Biochemist: The target is a bacterial addiction module antidote protein of the HigA family. Its sequence is MKETRIPPVHPGEVLLEDFLKPLEISQYRLAKEMKVYPRKINEIVLRKRSITADTALRLSRYFGTSAELWMNLQALYDLEKTRDEIEEKVEREVAPLVRDKLNLVPA

The starting design is a 90-residue minibinder: MSNVELSKEELELAKKSYKEFKKNPIKGNPVHLLAELAKRPGLTKRMIAKAIEIMYERGYAPPNPDTSEETYIEIAKEAVEIIRELKKQQ

The two are predicted to dock like this:
């Protein structure tokens, strides 16, 4: 089914627009407090780098959110981006599991 | 719901926020309403970050770009309620 597609939201956009900007925290300050190189944060914000589990744990410690917030945003982004690219190929190449026969009710 | 009503000030902020959301759905989502509420006394940046997380967990952020004003106002009520609850836990 084809429909108007809204691009999936990268977790770096969420970090920038919904955390850093509203809370008035610079990328440099975030990187310093998280003990990561500023380039890592900048690349995440520019949607050039994924949030890893290590980064998610550091973000969660700093902001007081769960690490799962960040990991789930990343997983959703990865899935939806990949779906746009390969779903039709996967449907052609991978057959659904064949249903096993059920045991018969004894007579 | 017992605490679903917005104050006159909160309602006006929510309506203003909705106008910005319709102009730019990504940058005008309801979490920016939380940022305006965060200027009130008694809220810390960690509390606002937690409120933002709760908005994401409940599926209120980001809203669908086609979200109606009525639905957006209901989301704003949830944002205000989340803030009020977090303040009670201080």
């Amino acid at each position: 089914m084809k429909e108007t597609r809204i691009p999936p939201v990268h977790p770096g956009e969420v970090l920038l627009e919904d955390f850093l900007k509203p809370l008035e925290i610079s990328q440099y300050r975030l990187a310093k407090e998280m003990k990561v190189y500023p380039r890592k944060i900048n690349e995440i914000v520019l949607r050039k780098r994924s949030i890893t589990a290590d980064t998610a744990l550091r973000l969660s410690r700093y902001f007081g959110t769960s690490a799962e917030l960040w990991m789930n945003l990343q997983a959703l982004y990865d899935l939806e981006k990949t779906r746009d690219e390969i779903e039709e190929k996967v449907e052609r190449e991978v057959a659904p599991l064949v249903r096993d026969k059920l045991n018969l009710v004894p007579a | 719901m017992s605490n679903v009503e917005l104050s006159k000030e909160e309602l006006e902020l929510a309506k203003k926020s909705y106008k910005e959301f319709k102009k730019n759905p990504i940058k005008g989502n309801p979490v920016h309403l939380l940022a305006e509420l965060a200027k009130r006394p008694g809220l810390t940046k960690r509390m606002i970050a937690k409120a933002i997380e709760i908005m994401y967990e409940r599926g209120y952020a980001p809203p669908n770009p086609d979200t109606s004003e009525e639905t957006y106002i209901e989301i704003a009520k949830e944002a205000v309620e989340i803030i009020r609850e977090l303040k009670k836990q201080q």

What is the site like?

Structural biologist: It is mostly helical. The target's hydrophobic Phe19, Pro22, Leu23, Phe63 and Leu69 are accompanied by acidic Glu17 and Asp18 and a loop running from Gly64 to Ser66. All structures and effects on binding here are computed, and none has been checked by experiment. Each variant is compared with the incumbent, the best design so far.

Biochemist: What does Tyr56→Ile do in the binder's third helix?

Structural biologist: It is expected to make little difference. Tyrosine lies against the target's Val14, Asp18 and Leu73 and hydrogen-bonds to Asp18. Isoleucine trades all that for contact with target Phe19, which may compensate. The starting design stays.

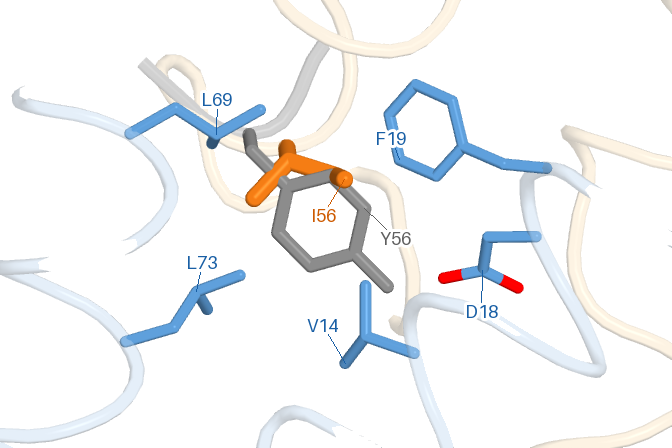
Tyr56→Ile, with the old side chain gray, the new one orange, and target residues including Asp18, Phe19 and Leu73 blue. Each close-up shows one of several predicted models, with close polar atoms joined by dashes; the text counts only contacts that most of the models share.

Biochemist: And Arg46→Tyr, earlier in that helix?

Structural biologist: Predicted binding is about the same, so arginine stays. Its hydrogen bonds to the backbone of target Arg61 and Tyr62 disappear, but tyrosine still meets Phe63 and adds Gly64. A new salt bridge between binder Lys39 and target Glu24 may also offset the loss.

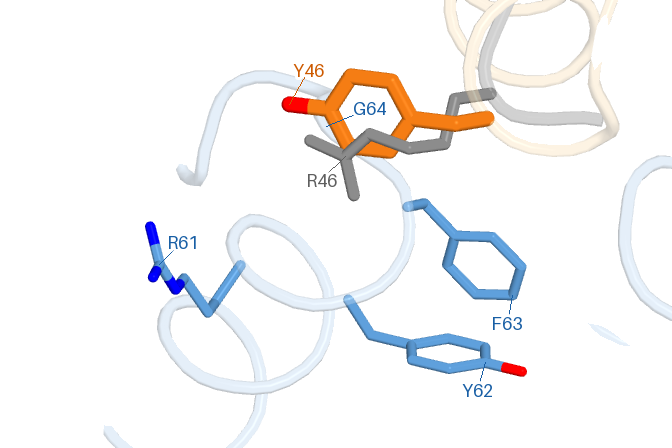
Arg46→Tyr beside target Arg61, Tyr62, Phe63 and Gly64.

Biochemist: What about Glu53→Gly, also in the third helix?

Structural biologist: That is expected to hurt badly. Glutamate rests on target Thr65 and Leu69 and hydrogen-bonds to both the backbone and side chain of Ser66. With glycine, the binder cannot be placed reliably. Removing the side chain forfeits those bonds and may loosen the helix too.

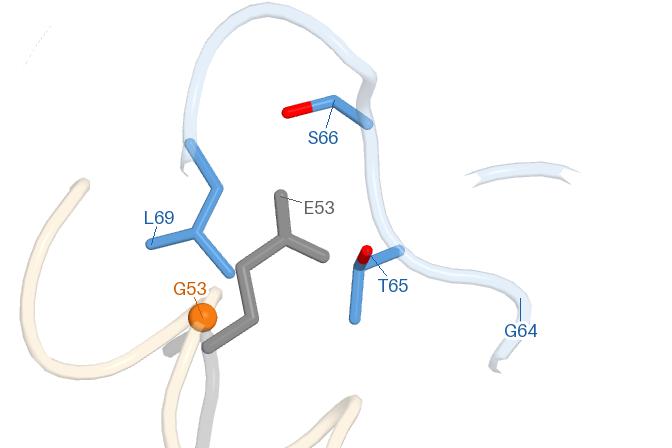
Glu53→Gly laid onto the incumbent's pose, near target Thr65, Ser66 and Leu69.

Biochemist: How does Lys45→Trp fare in the same helix?

Structural biologist: It is expected to hurt. Lysine touches target Leu23 and donates a hydrogen bond to its backbone. The tryptophan variant has an uncertain position, so I can only suggest that the bulky double ring is hard to accommodate.

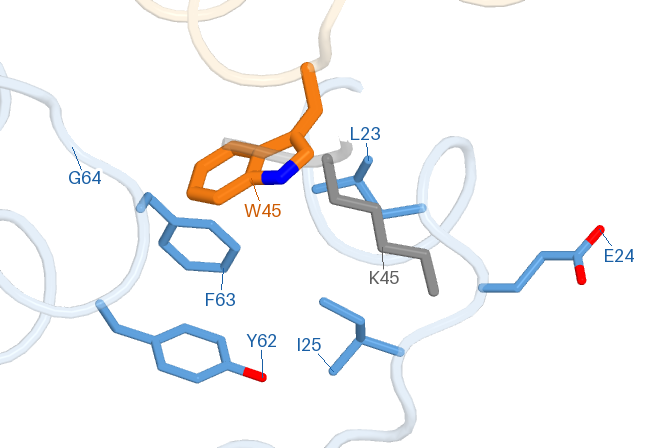
Lys45→Trp with target Leu23, Ile25 and Phe63.

Biochemist: Suppose we reverse a charge with Glu53→Arg.

Structural biologist: This is expected to hurt a great deal, and no dependable complex emerges. Glutamate can accept hydrogen bonds from the backbone amide and hydroxyl of target Ser66. Arginine is longer and a donor, so it probably cannot fill that role.

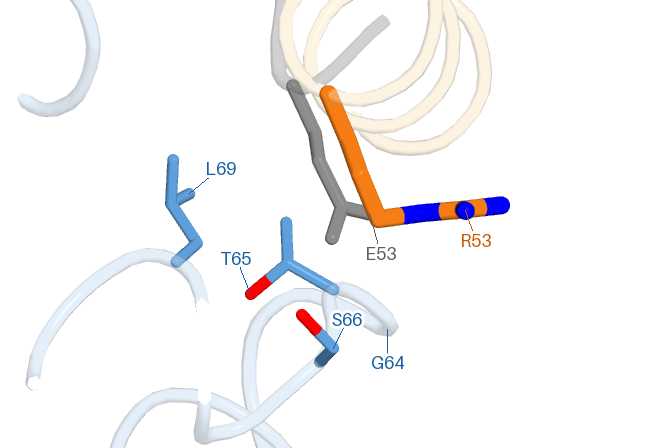
Glu53→Arg superimposed on the incumbent's pose, by target Thr65, Ser66 and Leu69.

Biochemist: What happens with Ala49→Met, a helical turn away?

Structural biologist: Predicted binding is hurt severely. Alanine's methyl group sits against target Phe19 and Phe63, whereas methionine leaves the docking unresolved. Both are nonpolar, so a shortage of room is the likely problem.

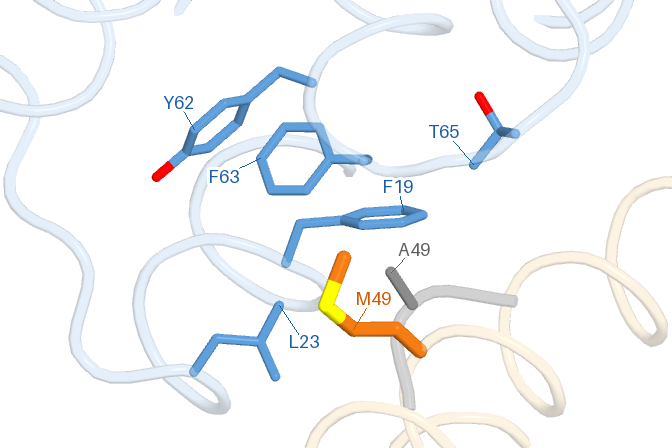
Ala49→Met among target Phe19, Leu23 and Phe63.

Biochemist: And an aromatic residue, Glu53→Tyr?

Structural biologist: It too is expected to hurt greatly. There is no trustworthy arrangement to inspect, but a phenol ring seems unlikely to reproduce the carboxylate's bonds to target Ser66. Together with glycine and arginine, it points to a need for glutamate's particular shape and chemistry.

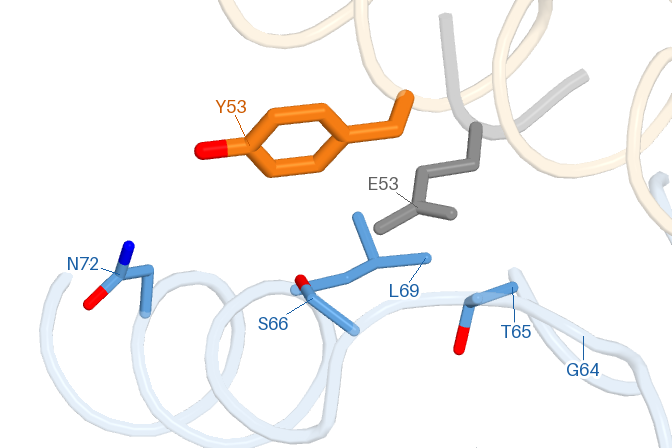
Glu53→Tyr near target Ser66, Leu69 and Asn72.

Biochemist: What does Ala49→Glu give?

Structural biologist: A large predicted loss. Alanine's fit against target Phe19 and Phe63 gives way to an ill-defined complex. Glutamate would bring both bulk and charge to a hydrophobic surface, and either could be costly.

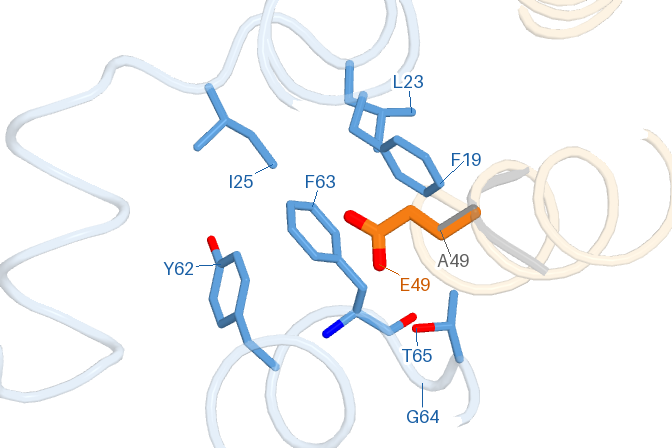
Ala49→Glu overlaid on the incumbent's pose, with target Phe19, Leu23 and Phe63.

Biochemist: How about Ala49→Pro?

Structural biologist: Proline is expected to hurt, though less than methionine or glutamate. It keeps target Phe19 and Phe63 and adds Leu23. However, binder Lys45 and Arg46 lose their hydrogen bonds to the target's backbone. Proline lacks an amide hydrogen and may distort the helix enough to shift those neighbours.

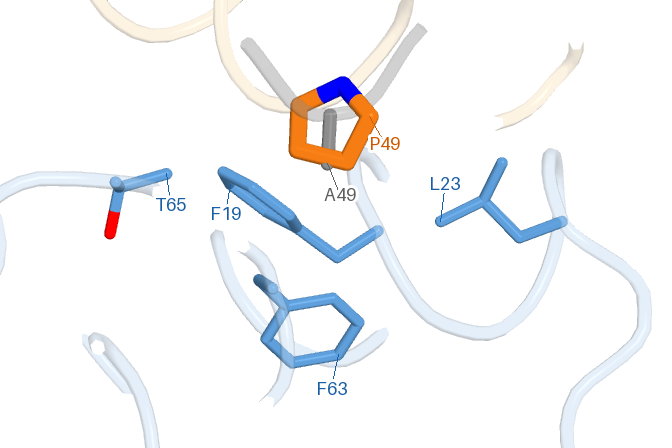
Ala49→Pro alongside target Phe19, Leu23, Phe63 and Thr65.

Biochemist: What of Ile52→Lys, on the same helical face?

Structural biologist: That change is expected to hurt substantially. Isoleucine covers target Asp18 and Phe19, while the lysine variant finds no convincing placement. Lysine could in principle pair with the aspartate, but burying its charge beside the phenyl ring may cost more.

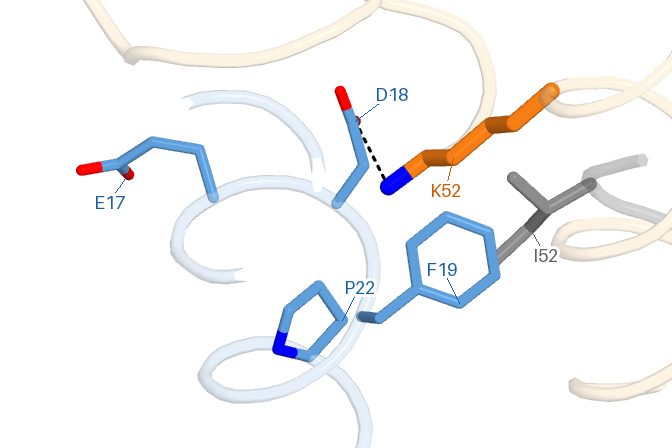
Ile52→Lys near target Asp18, Phe19 and Pro22.

Biochemist: And Lys45→Phe?

Structural biologist: The prediction is essentially neutral, and the change is not kept. Phenylalanine gives up the hydrogen bond to target Leu23 but still touches that residue and reaches Ile25 and Phe63. Hydrophobic contact seems able to replace the bond, with a ring smaller than tryptophan's.

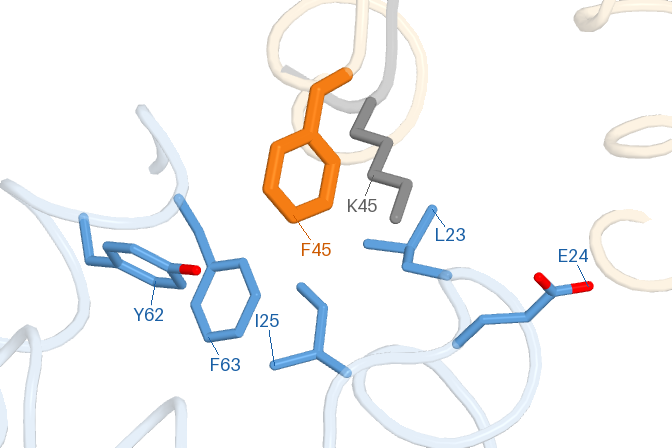
Lys45→Phe beside target Leu23, Ile25 and Phe63.

Biochemist: What does Ile26→Asn do in the loop before the binder's second helix?

Structural biologist: It is expected neither to help nor to hurt. Isoleucine leans on target Glu13, while asparagine only grazes Glu13 and Glu17. Binder Pro65 also loses touch with target Ile6. These contacts appear to contribute little here, and the incumbent stands.

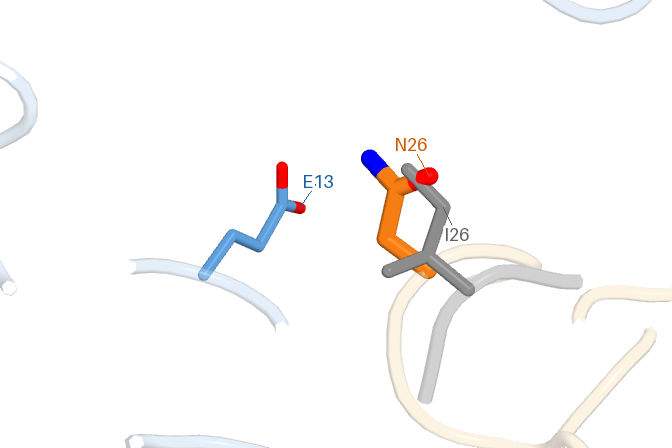
Ile26→Asn next to target Glu13.

Biochemist: And Ala35→Val, within the second helix?

Structural biologist: Valine is expected to help greatly, and this variant becomes the incumbent. Both residues contact target Pro22, but two extra methyl groups may cover its nonpolar ring more fully. Binder Arg46 also gains contact with target Gly64, suggesting a small adjustment in how the binder sits.

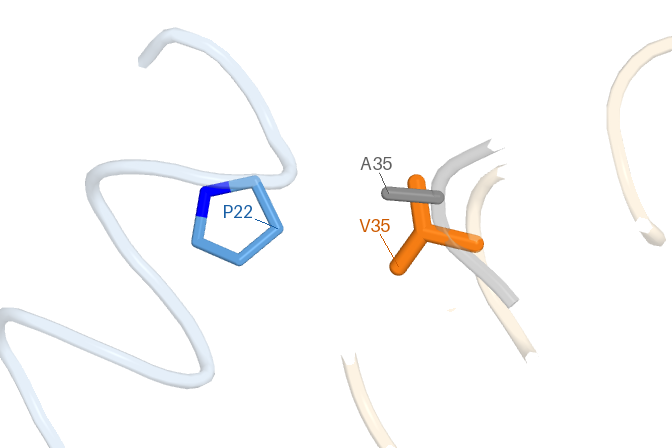
Ala35→Val with target Pro22.

Biochemist: With Val35 in the binder, what does the loop change Lys27→Tyr do?

Structural biologist: It is expected to hurt heavily. Either side chain only brushes target Glu17, and elsewhere binder Arg46 loses its contact with target Gly64. Those small differences do not explain so large an effect.

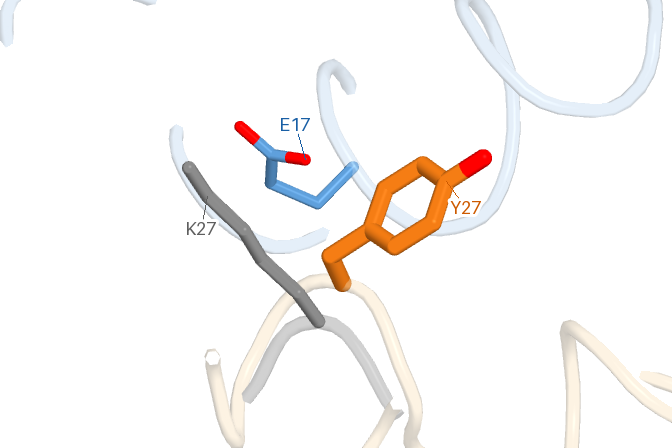
Lys27→Tyr near target Glu17.

Biochemist: How does Ile52→Met compare with the incumbent?

Structural biologist: Methionine is expected to hurt. It retains target Asp18 and Phe19 and even adds Leu23, so a wider reach is no guarantee of improvement. Perhaps branched isoleucine fits with less flexibility to surrender. The loss is milder than lysine's was, consistent with a preference for nonpolar side chains.

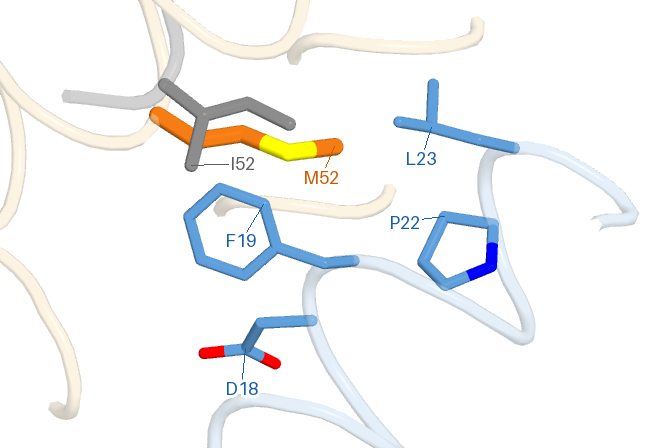
Ile52→Met among target Asp18, Phe19, Pro22 and Leu23.

Biochemist: What about Thr67→Ile, in the loop after the third helix?

Structural biologist: No appreciable effect is predicted. Neither residue makes lasting contact with the target, so the added hydrophobic surface presumably has no partner. Threonine stays.

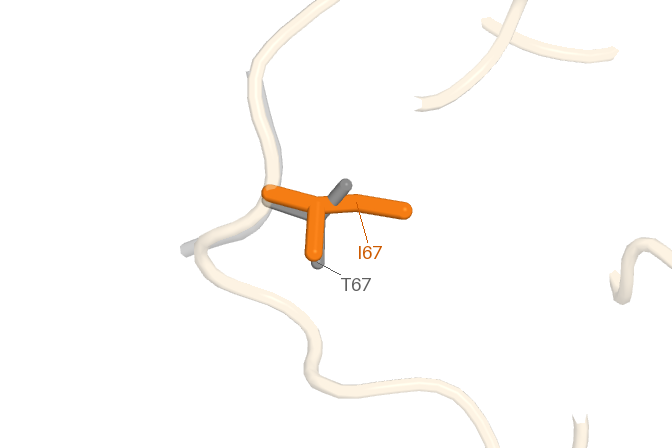
Thr67→Ile, with no target residue close enough to draw.

Biochemist: And Pro41→Glu, in the second helix?

Structural biologist: This one is expected to help, and it joins Val35 in a new incumbent. Neither proline nor glutamate steadily touches the target. Elsewhere, binder Ile26 gains contact with target Ile6 and Val9, and binder Lys39 hydrogen-bonds to the backbone of target Pro22, while binder Lys45 loses its packing against target Leu23. The benefit looks indirect, perhaps because replacing proline lets the helix settle differently.

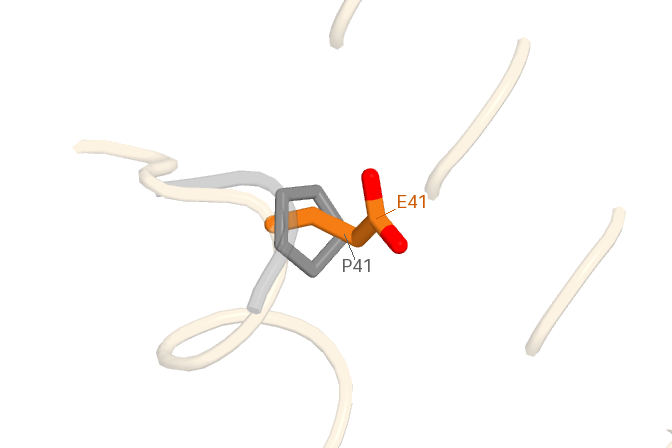
Pro41→Glu, with no target residue near enough to be shown.

Biochemist: On that background, what does Ala49→Ile do?

Structural biologist: It is expected to hurt sharply. Isoleucine keeps target Phe63 but exchanges Phe19 for Leu23. The binder's Ile26, Arg46 and Glu53 also lose contact with the target's Ile6, Gly64 and Leu69, respectively. The larger side chain may be wedging the surfaces apart.

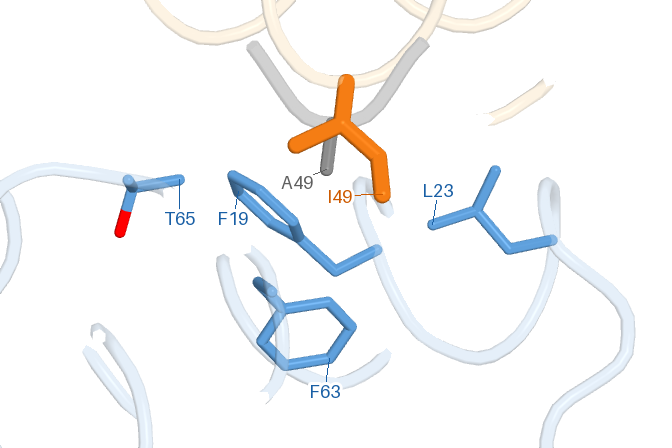
Ala49→Ile with target Phe19, Leu23, Phe63 and Thr65.

Biochemist: Which design comes out best overall?

Structural biologist: The one carrying Ala35→Val/Pro41→Glu. It is predicted to bind far better than the start, and its interface is modelled with confidence. Its sequence is MSNVELSKEELELAKKSYKEFKKNPIKGNPVHLLVELAKREGLTKRMIAKAIEIMYERGYAPPNPDTSEETYIEIAKEAVEIIRELKKQQ

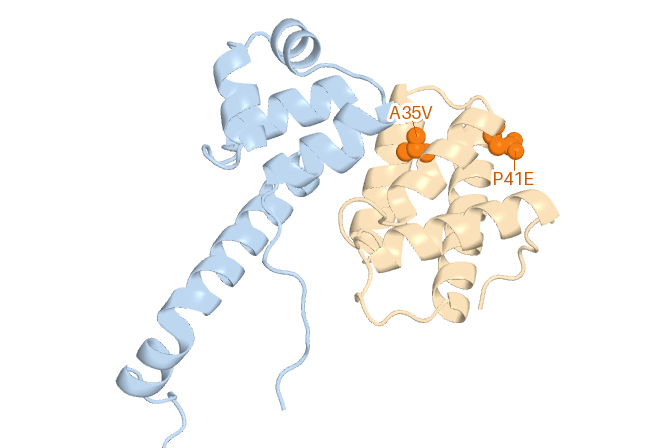
The final complex, with the target pale blue, the binder pale orange, and the Ala35→Val/Pro41→Glu side chains as orange spheres.

Biochemist: So what does this target want from a binder?

Structural biologist: The predictions favor a closely fitted third helix. They prefer tiny Ala49 against target Phe19 and Phe63, branched nonpolar Ile52 against target Phe19, and Glu53 accepting hydrogen bonds from target Ser66. In the binder's second helix, they favor the modest hydrophobic bulk of Val35 over target Pro22, and glutamate instead of proline at position 41.

There is more freedom at binder positions 26, 45, 46, 56 and 67, each of which tolerates a replacement, though with no predicted gain. The changes to avoid are larger residues or proline at 49, lysine or methionine at 52, loss of the carboxylate at 53, tryptophan at 45 and, for unclear reasons, tyrosine at 27.